The starting design is an antibody Fv set against the B5 domain of the phenylalanine--tRNA ligase beta subunit from Archaeoglobus fulgidus.

Target sequence: LDVRFMEVDVDEVNSLLGLSLSAEEIKESLEKMRFSCEIEGEKLKVGIPPYRADIMHEWDVIEDVAIGYGYENITP

Starting design: VH: EVQLVESGGGLVQPGRSLRLSCTASGFTFEKYIMSWVRQAPGKGLEWVAEILDKDSGYHTEYAESVKGRFTISRDDSKSIVYLQMNSLRTEDTALYYCTRINFEFSRSGDGMVTGMDVWGKGTTVTVSS VL: DIQMTQSPSSVSASVGDRVTITCRASQSISNIFNWYQQKPGKAPKLLIYAASTLQSGVPSRFSGSGSGTDFTLTISSLQPEDFASYFCQQMFSLPDTFGGGTKVEME

Modelled complex:
């Protein structure tokens, strides 16, 4: 299986998660989930591991941002 | 036979450097995530670093305790993983294991880690005055 | 970081005993959870992955259960070769983290 790429919008991440993460914070969160990630302005180019067949849409990647960032850091 | 063999450990003074090597055989090395895990004397296991497979872009990650000091790299043509350890501290004293991480898909299509299914024998690093 | 709290830290047992070891994750990790066995002077050996799937070559007296935050390793009838240390591990998100270990020793 080849690596798939997906664009992830910083504003969409923050809107859906209710946060104010920088692109770098989003990148670090995704890298904890073993994604590759390049920052391109207000978007990230995300390399999805071939074995992650459950990643089909941007929202699936955003869910993994939440996981990598840490649920304890999201829920007050 | 799937095998990992570490080398390059030794006794060094704090602040010095060592380079560990891990030679792999018996599998398609470039398809696997490779990792280093260490175990201090009489202690538990601590993940140190990993480097992703070729298809995932060779991305590297490090434990916070070693970030900035250690560098993991790989040479797929030789089936070798390296750990360059700079600015060594006494708390880096440990047996260093090279490990292979495999992934499988579940029945539902979710990605699934199969764990660190192959370990080397380890190489000892002692950092002491 | 996800912390793995493993208990007990040690257990004294006899051949034939049922031994149960538990790990609790500080947050849900689904079933991205493994168990390892380590004998003195040896590298860890993968026993169970995906919380409940036995690695090839592991005897059926070993079993794993749990999902989310609470996980259990059970040895149904302890054998002489099972006196060892056991470690749990999550690989849900980096850093990968291990439990503190459980030493199973002869009573």
């Amino acid at each position: 299986l080849d690596v798939r790429f997906m664009e992830v919008d910083v504003d969409e991440v923050n809107s859906l998660l209710g946060l104010s993460l920088s692109a770098e914070e989003i990148k670090e969160s995704l890298e904890k989930m073993r994604f590759s990630c390049e920052i391109e302005g207000e978007k990230l180019k995300v390399g999805i591991p071939p074995y992650r067949a459950d990643i089909m849409h941007e929202w699936d990647v955003i869910e993994d941002v939440a996981i990598g960032y840490g649920y304890e850091n999201i829920t007050p | 036979e799937v095998q990992l063999v570490e080398s390059g450990g030794g006794l060094v003074q704090p602040g010095r450097s060592l380079r560990l090597s891990c030679t792999a055989s018996g599998f398609t090395f470039e398809k696997y995530i490779m990792s280093w895990v260490r175990q201090a004397p009489g202690k538990g296991l601590e993940w140190v670093a990993e480097i992703l497979d070729k298809d995932s872009g060779y991305h590297t990650e490090y434990a916070e305790s070693v970030k900035g000091r250690f560098t993991i790299s790989r040479d797929d043509s030789k089936s070798i993983v390296y750990l360059q350890m700079n600015s060594l501290r006494t708390e880096d004293t440990a047996l260093y294991y090279c490990t292979r991480i495999n992934f499988e898909f579940s029945r539902s299509g979710d990605g699934m880690v199969t764990g660190m299914d192959v370990w080397g024998k380890g190489t000892t690093v002692t950092v002491s005055s | 970081d996800i912390q793995m709290t493993q208990s007990p830290s040690s257990v004294s047992a006899s051949v034939g005993d049922r031994v149960t070891i538990t790990c609790r994750a500080s947050q849900s990790i689904s079933n991205i959870f493994n168990w390892y066995q380590q004998k003195p002077g040896k590298a860890p050996k993968l026993l169970i992955y995906a919380a409940s799937t036995l690695q090839s070559g592991v005897p059926s007296r070993f079993s794993g259960s749990g999902s989310g935050t609470d996980f259990t390793l059970t040895i149904s009838s302890l054998q002489p070769e099972d006196f060892a240390s056991y470690f749990c591990q999550q690989m849900f998100s980096l850093p990968d983290t291990f439990g503190g270990g459980t030493k199973v020793e002869m009573e």

Numbering is sequential along each chain and follows no antibody scheme. All the interfaces are predicted, and changes in binding come from a computational assessment of them, without measurement.

The Fv gathers around target Arg34, which forms salt bridges with heavy-chain Glu50 and light-chain Asp96. CDR-H2 lies against target Glu31, CDR-H3 brings phenylalanines to target Leu1, Pro50 and Tyr51, and CDR-L3 reaches target Lys32 and Ile67. Each mutant is made from, and compared with, the best design so far, called the working design.

## Mutant 1: light-chain L94W

Light-chain Leu94, in CDR-L3, rests against target Lys32 and Arg34, and its backbone hydrogen-bonds to that of Lys32. Replacing it with tryptophan is disfavored by the calculation.

The mutant cannot be placed reliably on the target, so there are no new contacts to interpret. The indole may be too bulky for a site where the two backbones meet. Leucine stays.

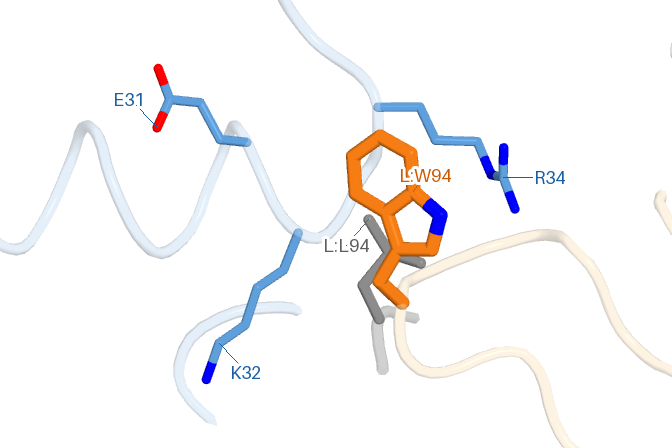
Light-chain L94W, with the old side chain in gray, the new one in orange, and target Glu31, Lys32 and Arg34 in blue. The close-ups each come from a single predicted structure, whose polar contacts are dashed; the text follows the consensus of the predictions, so the two can differ.

## Mutant 2: heavy-chain D55E

In CDR-H2, heavy-chain Asp55 only grazes target Val3. Glutamate, with the same charge and one more methylene, is computed to be neutral.

The longer side chain reaches target Leu1 and hydrogen-bonds to its backbone. A bond to a chain terminus, which is often mobile and well hydrated, may gain little over bonds to water. The mutation is not kept.

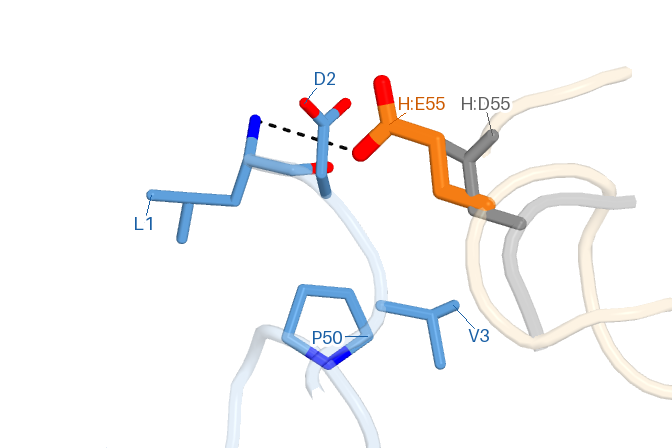
Heavy-chain D55E beside target Leu1, Asp2, Val3 and Pro50.

## Mutant 3: heavy-chain L52W and light-chain M91W

Heavy-chain Leu52, in CDR-H2, makes marginal contact with target Arg34, while light-chain Met91, in CDR-L3, hydrogen-bonds to that arginine through its backbone. Changing both to tryptophan is strongly favored by the calculation, and this becomes the working design.

Heavy-chain Trp52 lies across target Glu31, Arg34, Phe35 and Ser36. Light-chain Trp91 keeps the backbone bond and adds packing against target Tyr51. The Fv also shifts, bringing light-chain Gln27 to target Tyr71 and light-chain Phe92 to target Arg52. The broad rings probably fill space that was left open, but the gain cannot be assigned to either one.

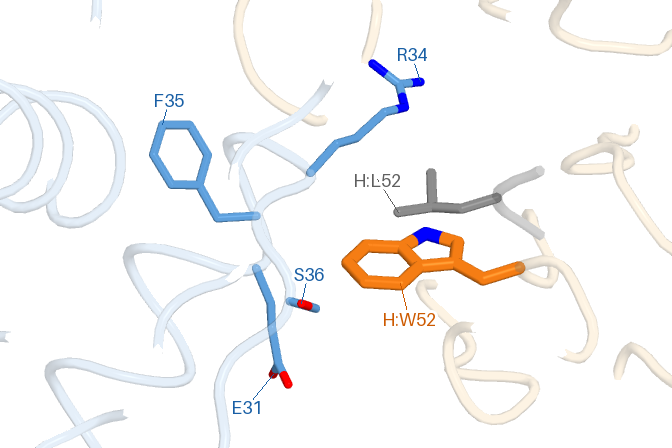
Heavy-chain L52W with target Glu31, Arg34, Phe35 and Ser36.

## Mutant 4: heavy-chain H59R

Heavy-chain His59, in CDR-H2, sits against target Glu31. Arginine here is computed to be favorable and joins the working design.

It keeps that packing, adds a salt bridge to Glu31 and hydrogen-bonds to the backbone of target Phe35. A positive charge plausibly suits this spot, since heavy-chain Glu61 is also close to target Glu31 and the two acids should repel. Elsewhere, heavy-chain Phe103 gains contact with target Arg34 and heavy-chain Phe105 with target Val3, while heavy-chain Trp52 loses target Phe35 and Ser36.

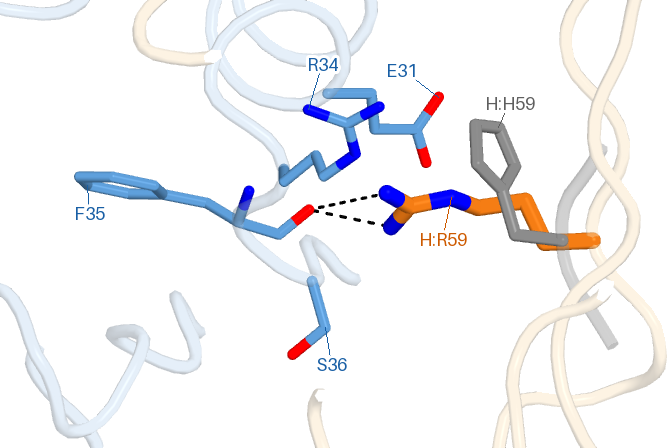
Heavy-chain H59R with target Glu31, Arg34, Phe35 and Ser36.

## Mutant 5: heavy-chain R59F and F103S

Heavy-chain Arg59, the partner of target Glu31 and Phe35, becomes phenylalanine. Heavy-chain Phe103, which leans on target Arg34 and Tyr51 from CDR-H3, becomes serine. The calculation strongly disfavors the pair, and neither is kept.

Phe59 still touches target Glu31 but makes neither polar bond, and Ser103 hardly reaches target Tyr51. Heavy-chain Trp52 recovers some packing, evidently too little to compensate. The penalty could come from the lost charge, the lost ring or both.

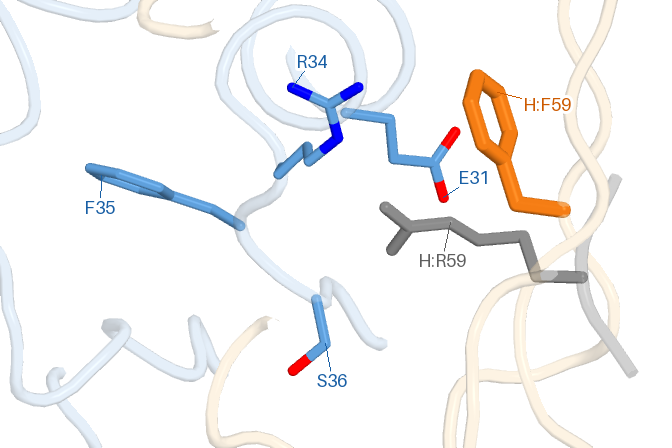
Heavy-chain R59F near target Glu31, Arg34, Phe35 and Ser36.

## Mutant 6: heavy-chain R59E

Here heavy-chain Arg59, bonded to target Glu31 and Phe35, changes alone. Reversing its charge is computed to be unfavorable, so arginine remains.

Glu59 finds a salt bridge with target Lys27, but it also puts a negative charge beside target Glu31, and heavy-chain Phe105 loses target Val3 and Pro50. Taken with the histidine and phenylalanine variants, this suggests that complementing Glu31 matters more than making just any salt bridge.

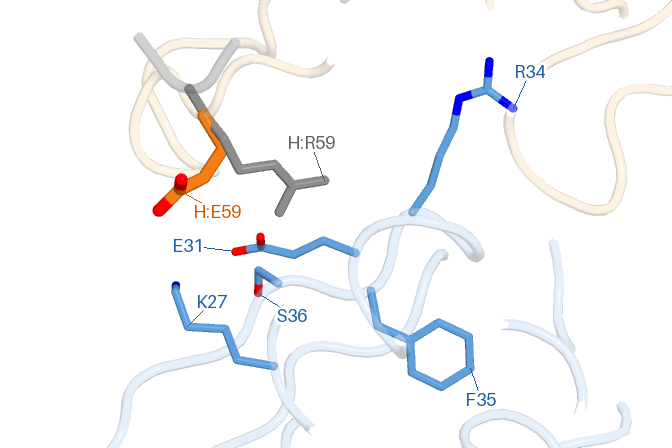
Heavy-chain R59E among target Lys27, Glu31, Arg34, Phe35 and Ser36.

## Mutant 7: light-chain D96V

Light-chain Asp96, in CDR-L3, forms a salt bridge with target Arg34. Valine, similar in size but nonpolar, is strongly disfavored by the calculation.

It scarcely touches the arginine, and a new hydrogen bond from heavy-chain Arg59 to the backbone of target Glu31 does not make up the loss. An arginine enclosed in an interface gives up water, and this one probably needs its acidic partners in return. Aspartate is retained.

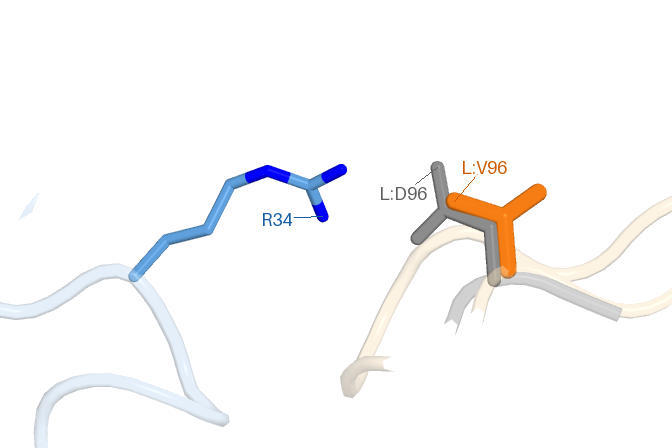
Light-chain D96V next to target Arg34.

## Mutant 8: heavy-chain F105V and light-chain F92R

Heavy-chain Phe105, in CDR-H3, covers target Leu1, Val3 and Pro50, and light-chain Phe92, in CDR-L3, lies against target Met33, Arg52 and Ile67. Changing them to valine and arginine, respectively, is computed to be highly unfavorable. Both phenylalanines stay.

Val105 has no lasting contact with the target. Arg92 keeps target Met33 and pairs with target Asp64, but loses Ile67 and sits near the like charge of Arg52. Lost hydrophobic packing and repulsion are both plausible causes, and this mutant cannot separate them.

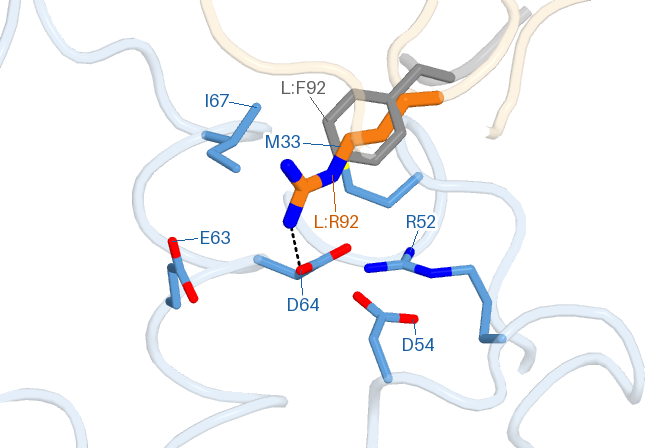
Light-chain F92R with target residues including Met33, Arg52, Asp64 and Ile67.

## Mutant 9: heavy-chain W52Y

In the working design, heavy-chain Trp52 rests on target Arg34. The calculation is indifferent to tyrosine in its place, and tryptophan is carried forward.

The smaller ring only brushes the arginine. Meanwhile the backbone of light-chain Asp1 gains a hydrogen bond to target Glu72, and heavy-chain Phe105 loses target Val3. These changes may cancel, or the indole may contribute little in this setting.

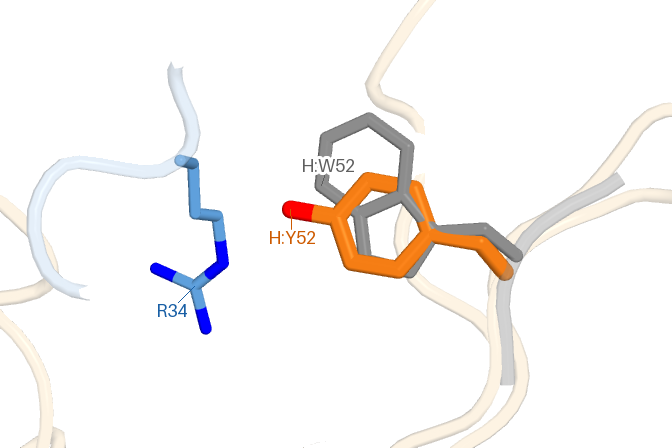
Heavy-chain W52Y beside target Arg34.

## Mutant 10: light-chain Q27H

Light-chain Gln27, in CDR-L1, is now in only faint contact with target Ile67 and Tyr71. Histidine is computed to be neither favorable nor unfavorable.

Its ring settles against both residues, and heavy-chain Phe105 picks up target Pro49. The added contacts do not explain the flat result, though packing at the rim may simply be worth little. Glutamine stays.

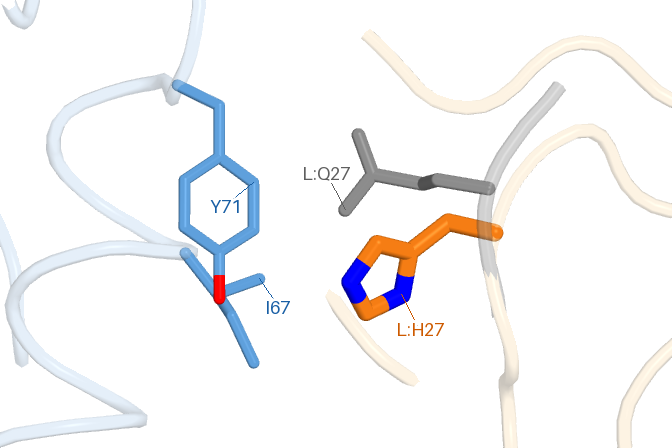
Light-chain Q27H with target Ile67 and Tyr71.

## Mutant 11: heavy-chain G111D and V113I

Both mutations fall in CDR-H3, where heavy-chain Gly111 skims target Leu1 and heavy-chain Val113 touches target Tyr51. With aspartate and isoleucine in their places, computed binding is essentially unchanged, and the pair is not adopted.

Asp111 finds no stable partner on the target. Ile113 spans target Pro50 and Tyr51, while heavy-chain Phe105 loses target Val3. A neutral pair can mean two negligible effects or two opposing ones.

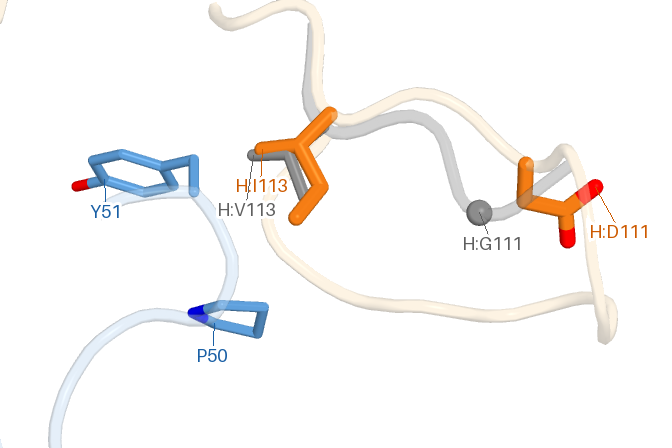
Heavy-chain V113I and G111D with target Pro50 and Tyr51.

## Mutant 12: heavy-chain E50L

Heavy-chain Glu50, in CDR-H2, makes the other salt bridge to target Arg34. Swapping it for leucine is heavily disfavored by the calculation, so glutamate remains.

The Fv adopts a different pose, with Leu50 against target Tyr51. That rearrangement suggests the salt bridge helps set the orientation of the whole binder.

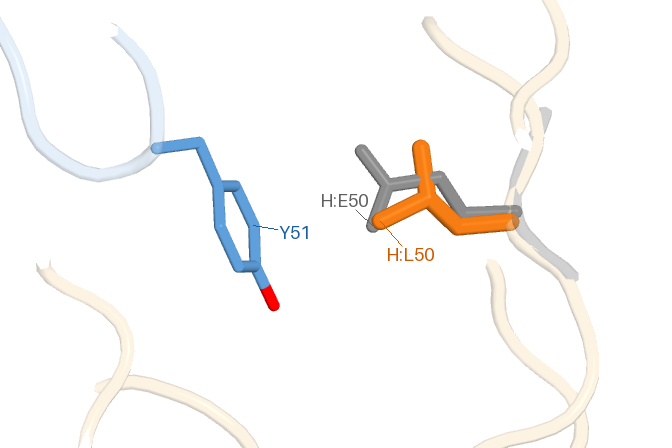
Heavy-chain E50L near target Tyr51, with the old binder laid onto the new pose.

## Mutant 13: light-chain F92V

Light-chain Phe92 now changes alone, offering valine to target Met33, Arg52 and Ile67. The mutation is computed to be very unfavorable and is dropped.

Valine makes only glancing contact with target Lys32 and Met33. Other contacts rearrange too, with light-chain Ser93 losing Met33. Hydrophobic character alone seems insufficient: the site probably needs the reach and flat face of a ring, which would also fit the earlier arginine variant.

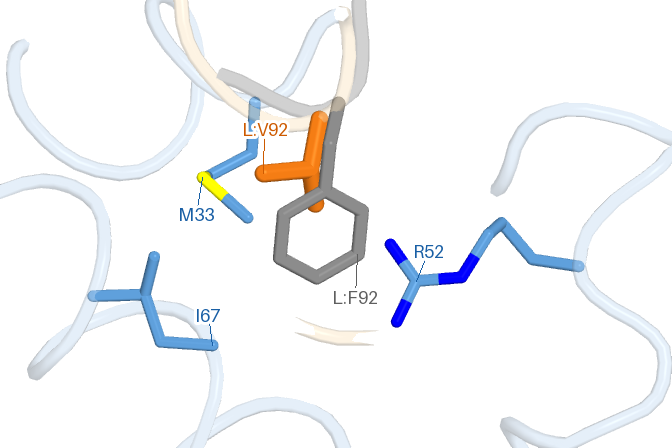
Light-chain F92V with target Met33, Arg52 and Ile67.

## Mutant 14: light-chain L94E

Light-chain Leu94 still lies against target Lys32 and Arg34, with its backbone bonded to that of Lys32. Glutamate, which places an acid by these two bases, is strongly disfavored by the calculation.

No dependable pose emerges, so any reason is tentative. Lysine and arginine have long nonpolar stems, and leucine may fit against them in a way that neither a carboxylate nor the larger tryptophan can. The working design keeps leucine.

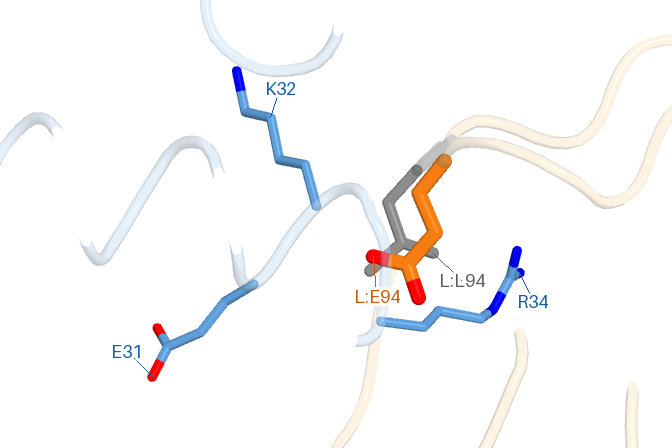
Light-chain L94E with target Glu31, Lys32 and Arg34.

## Mutant 15: heavy-chain V113I

Heavy-chain Val113, in contact with target Tyr51, becomes isoleucine, this time with heavy-chain Gly111 in place. The mutation is favored by the calculation and is kept.

The extra carbon extends the packing to target Pro50, which heavy-chain Phe105 gives up. Isoleucine probably fills this nonpolar patch better. Since it makes the same contacts in mutant 11, G111D likely cancels its benefit there, perhaps by restricting a loop that needs glycine's flexibility.

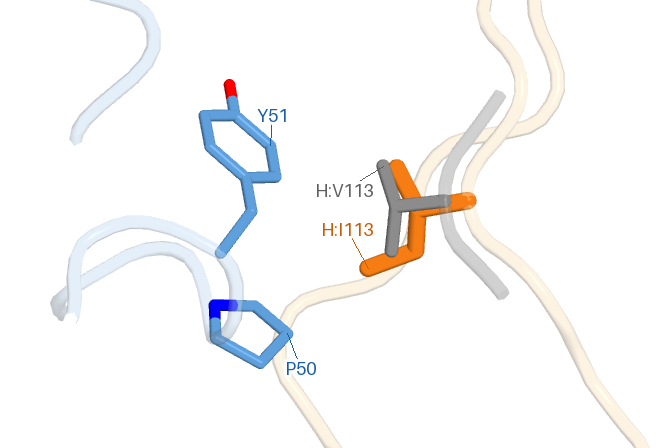
Heavy-chain V113I against target Pro50 and Tyr51.

## The resulting design and its interface

The best design of the series carries heavy-chain L52W, H59R and V113I with light-chain M91W. The calculation strongly favors it over the start, and its interface is predicted with confidence.

Final design: VH: EVQLVESGGGLVQPGRSLRLSCTASGFTFEKYIMSWVRQAPGKGLEWVAEIWDKDSGYRTEYAESVKGRFTISRDDSKSIVYLQMNSLRTEDTALYYCTRINFEFSRSGDGMITGMDVWGKGTTVTVSS VL: DIQMTQSPSSVSASVGDRVTITCRASQSISNIFNWYQQKPGKAPKLLIYAASTLQSGVPSRFSGSGSGTDFTLTISSLQPEDFASYFCQQWFSLPDTFGGGTKVEME

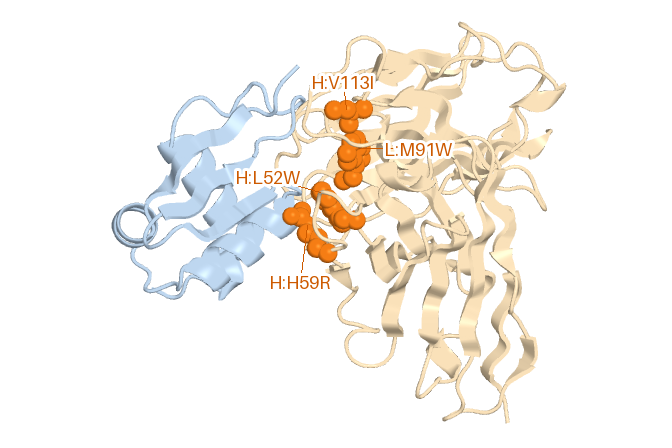
The whole final complex, with the target in pale blue, the binder in pale orange and the side chains that differ from the start as orange spheres.

The predictions favor a binder that holds target Arg34 between two acids, heavy-chain Glu50 and light-chain Asp96, with light-chain Leu94 alongside. They also favor arginine at heavy-chain 59, facing target Glu31.

Around these charges, the preference is for well-fitted nonpolar side chains: phenylalanine at light-chain 92 for target Met33, Arg52 and Ile67, and isoleucine at heavy-chain 113 for target Pro50 and Tyr51. Rings at light-chain 91 and heavy-chain 103 and 105 also line the interface, though their support comes only from paired mutations. Tryptophan and tyrosine serve about equally at heavy-chain 52.

The predictions argue against removing either acid at target Arg34, putting an acid at heavy-chain 59, shrinking light-chain 92, or placing a bulky or acidic residue at light-chain 94. Extra contacts at the rim, from heavy-chain 55 or light-chain 27, bring no computed gain.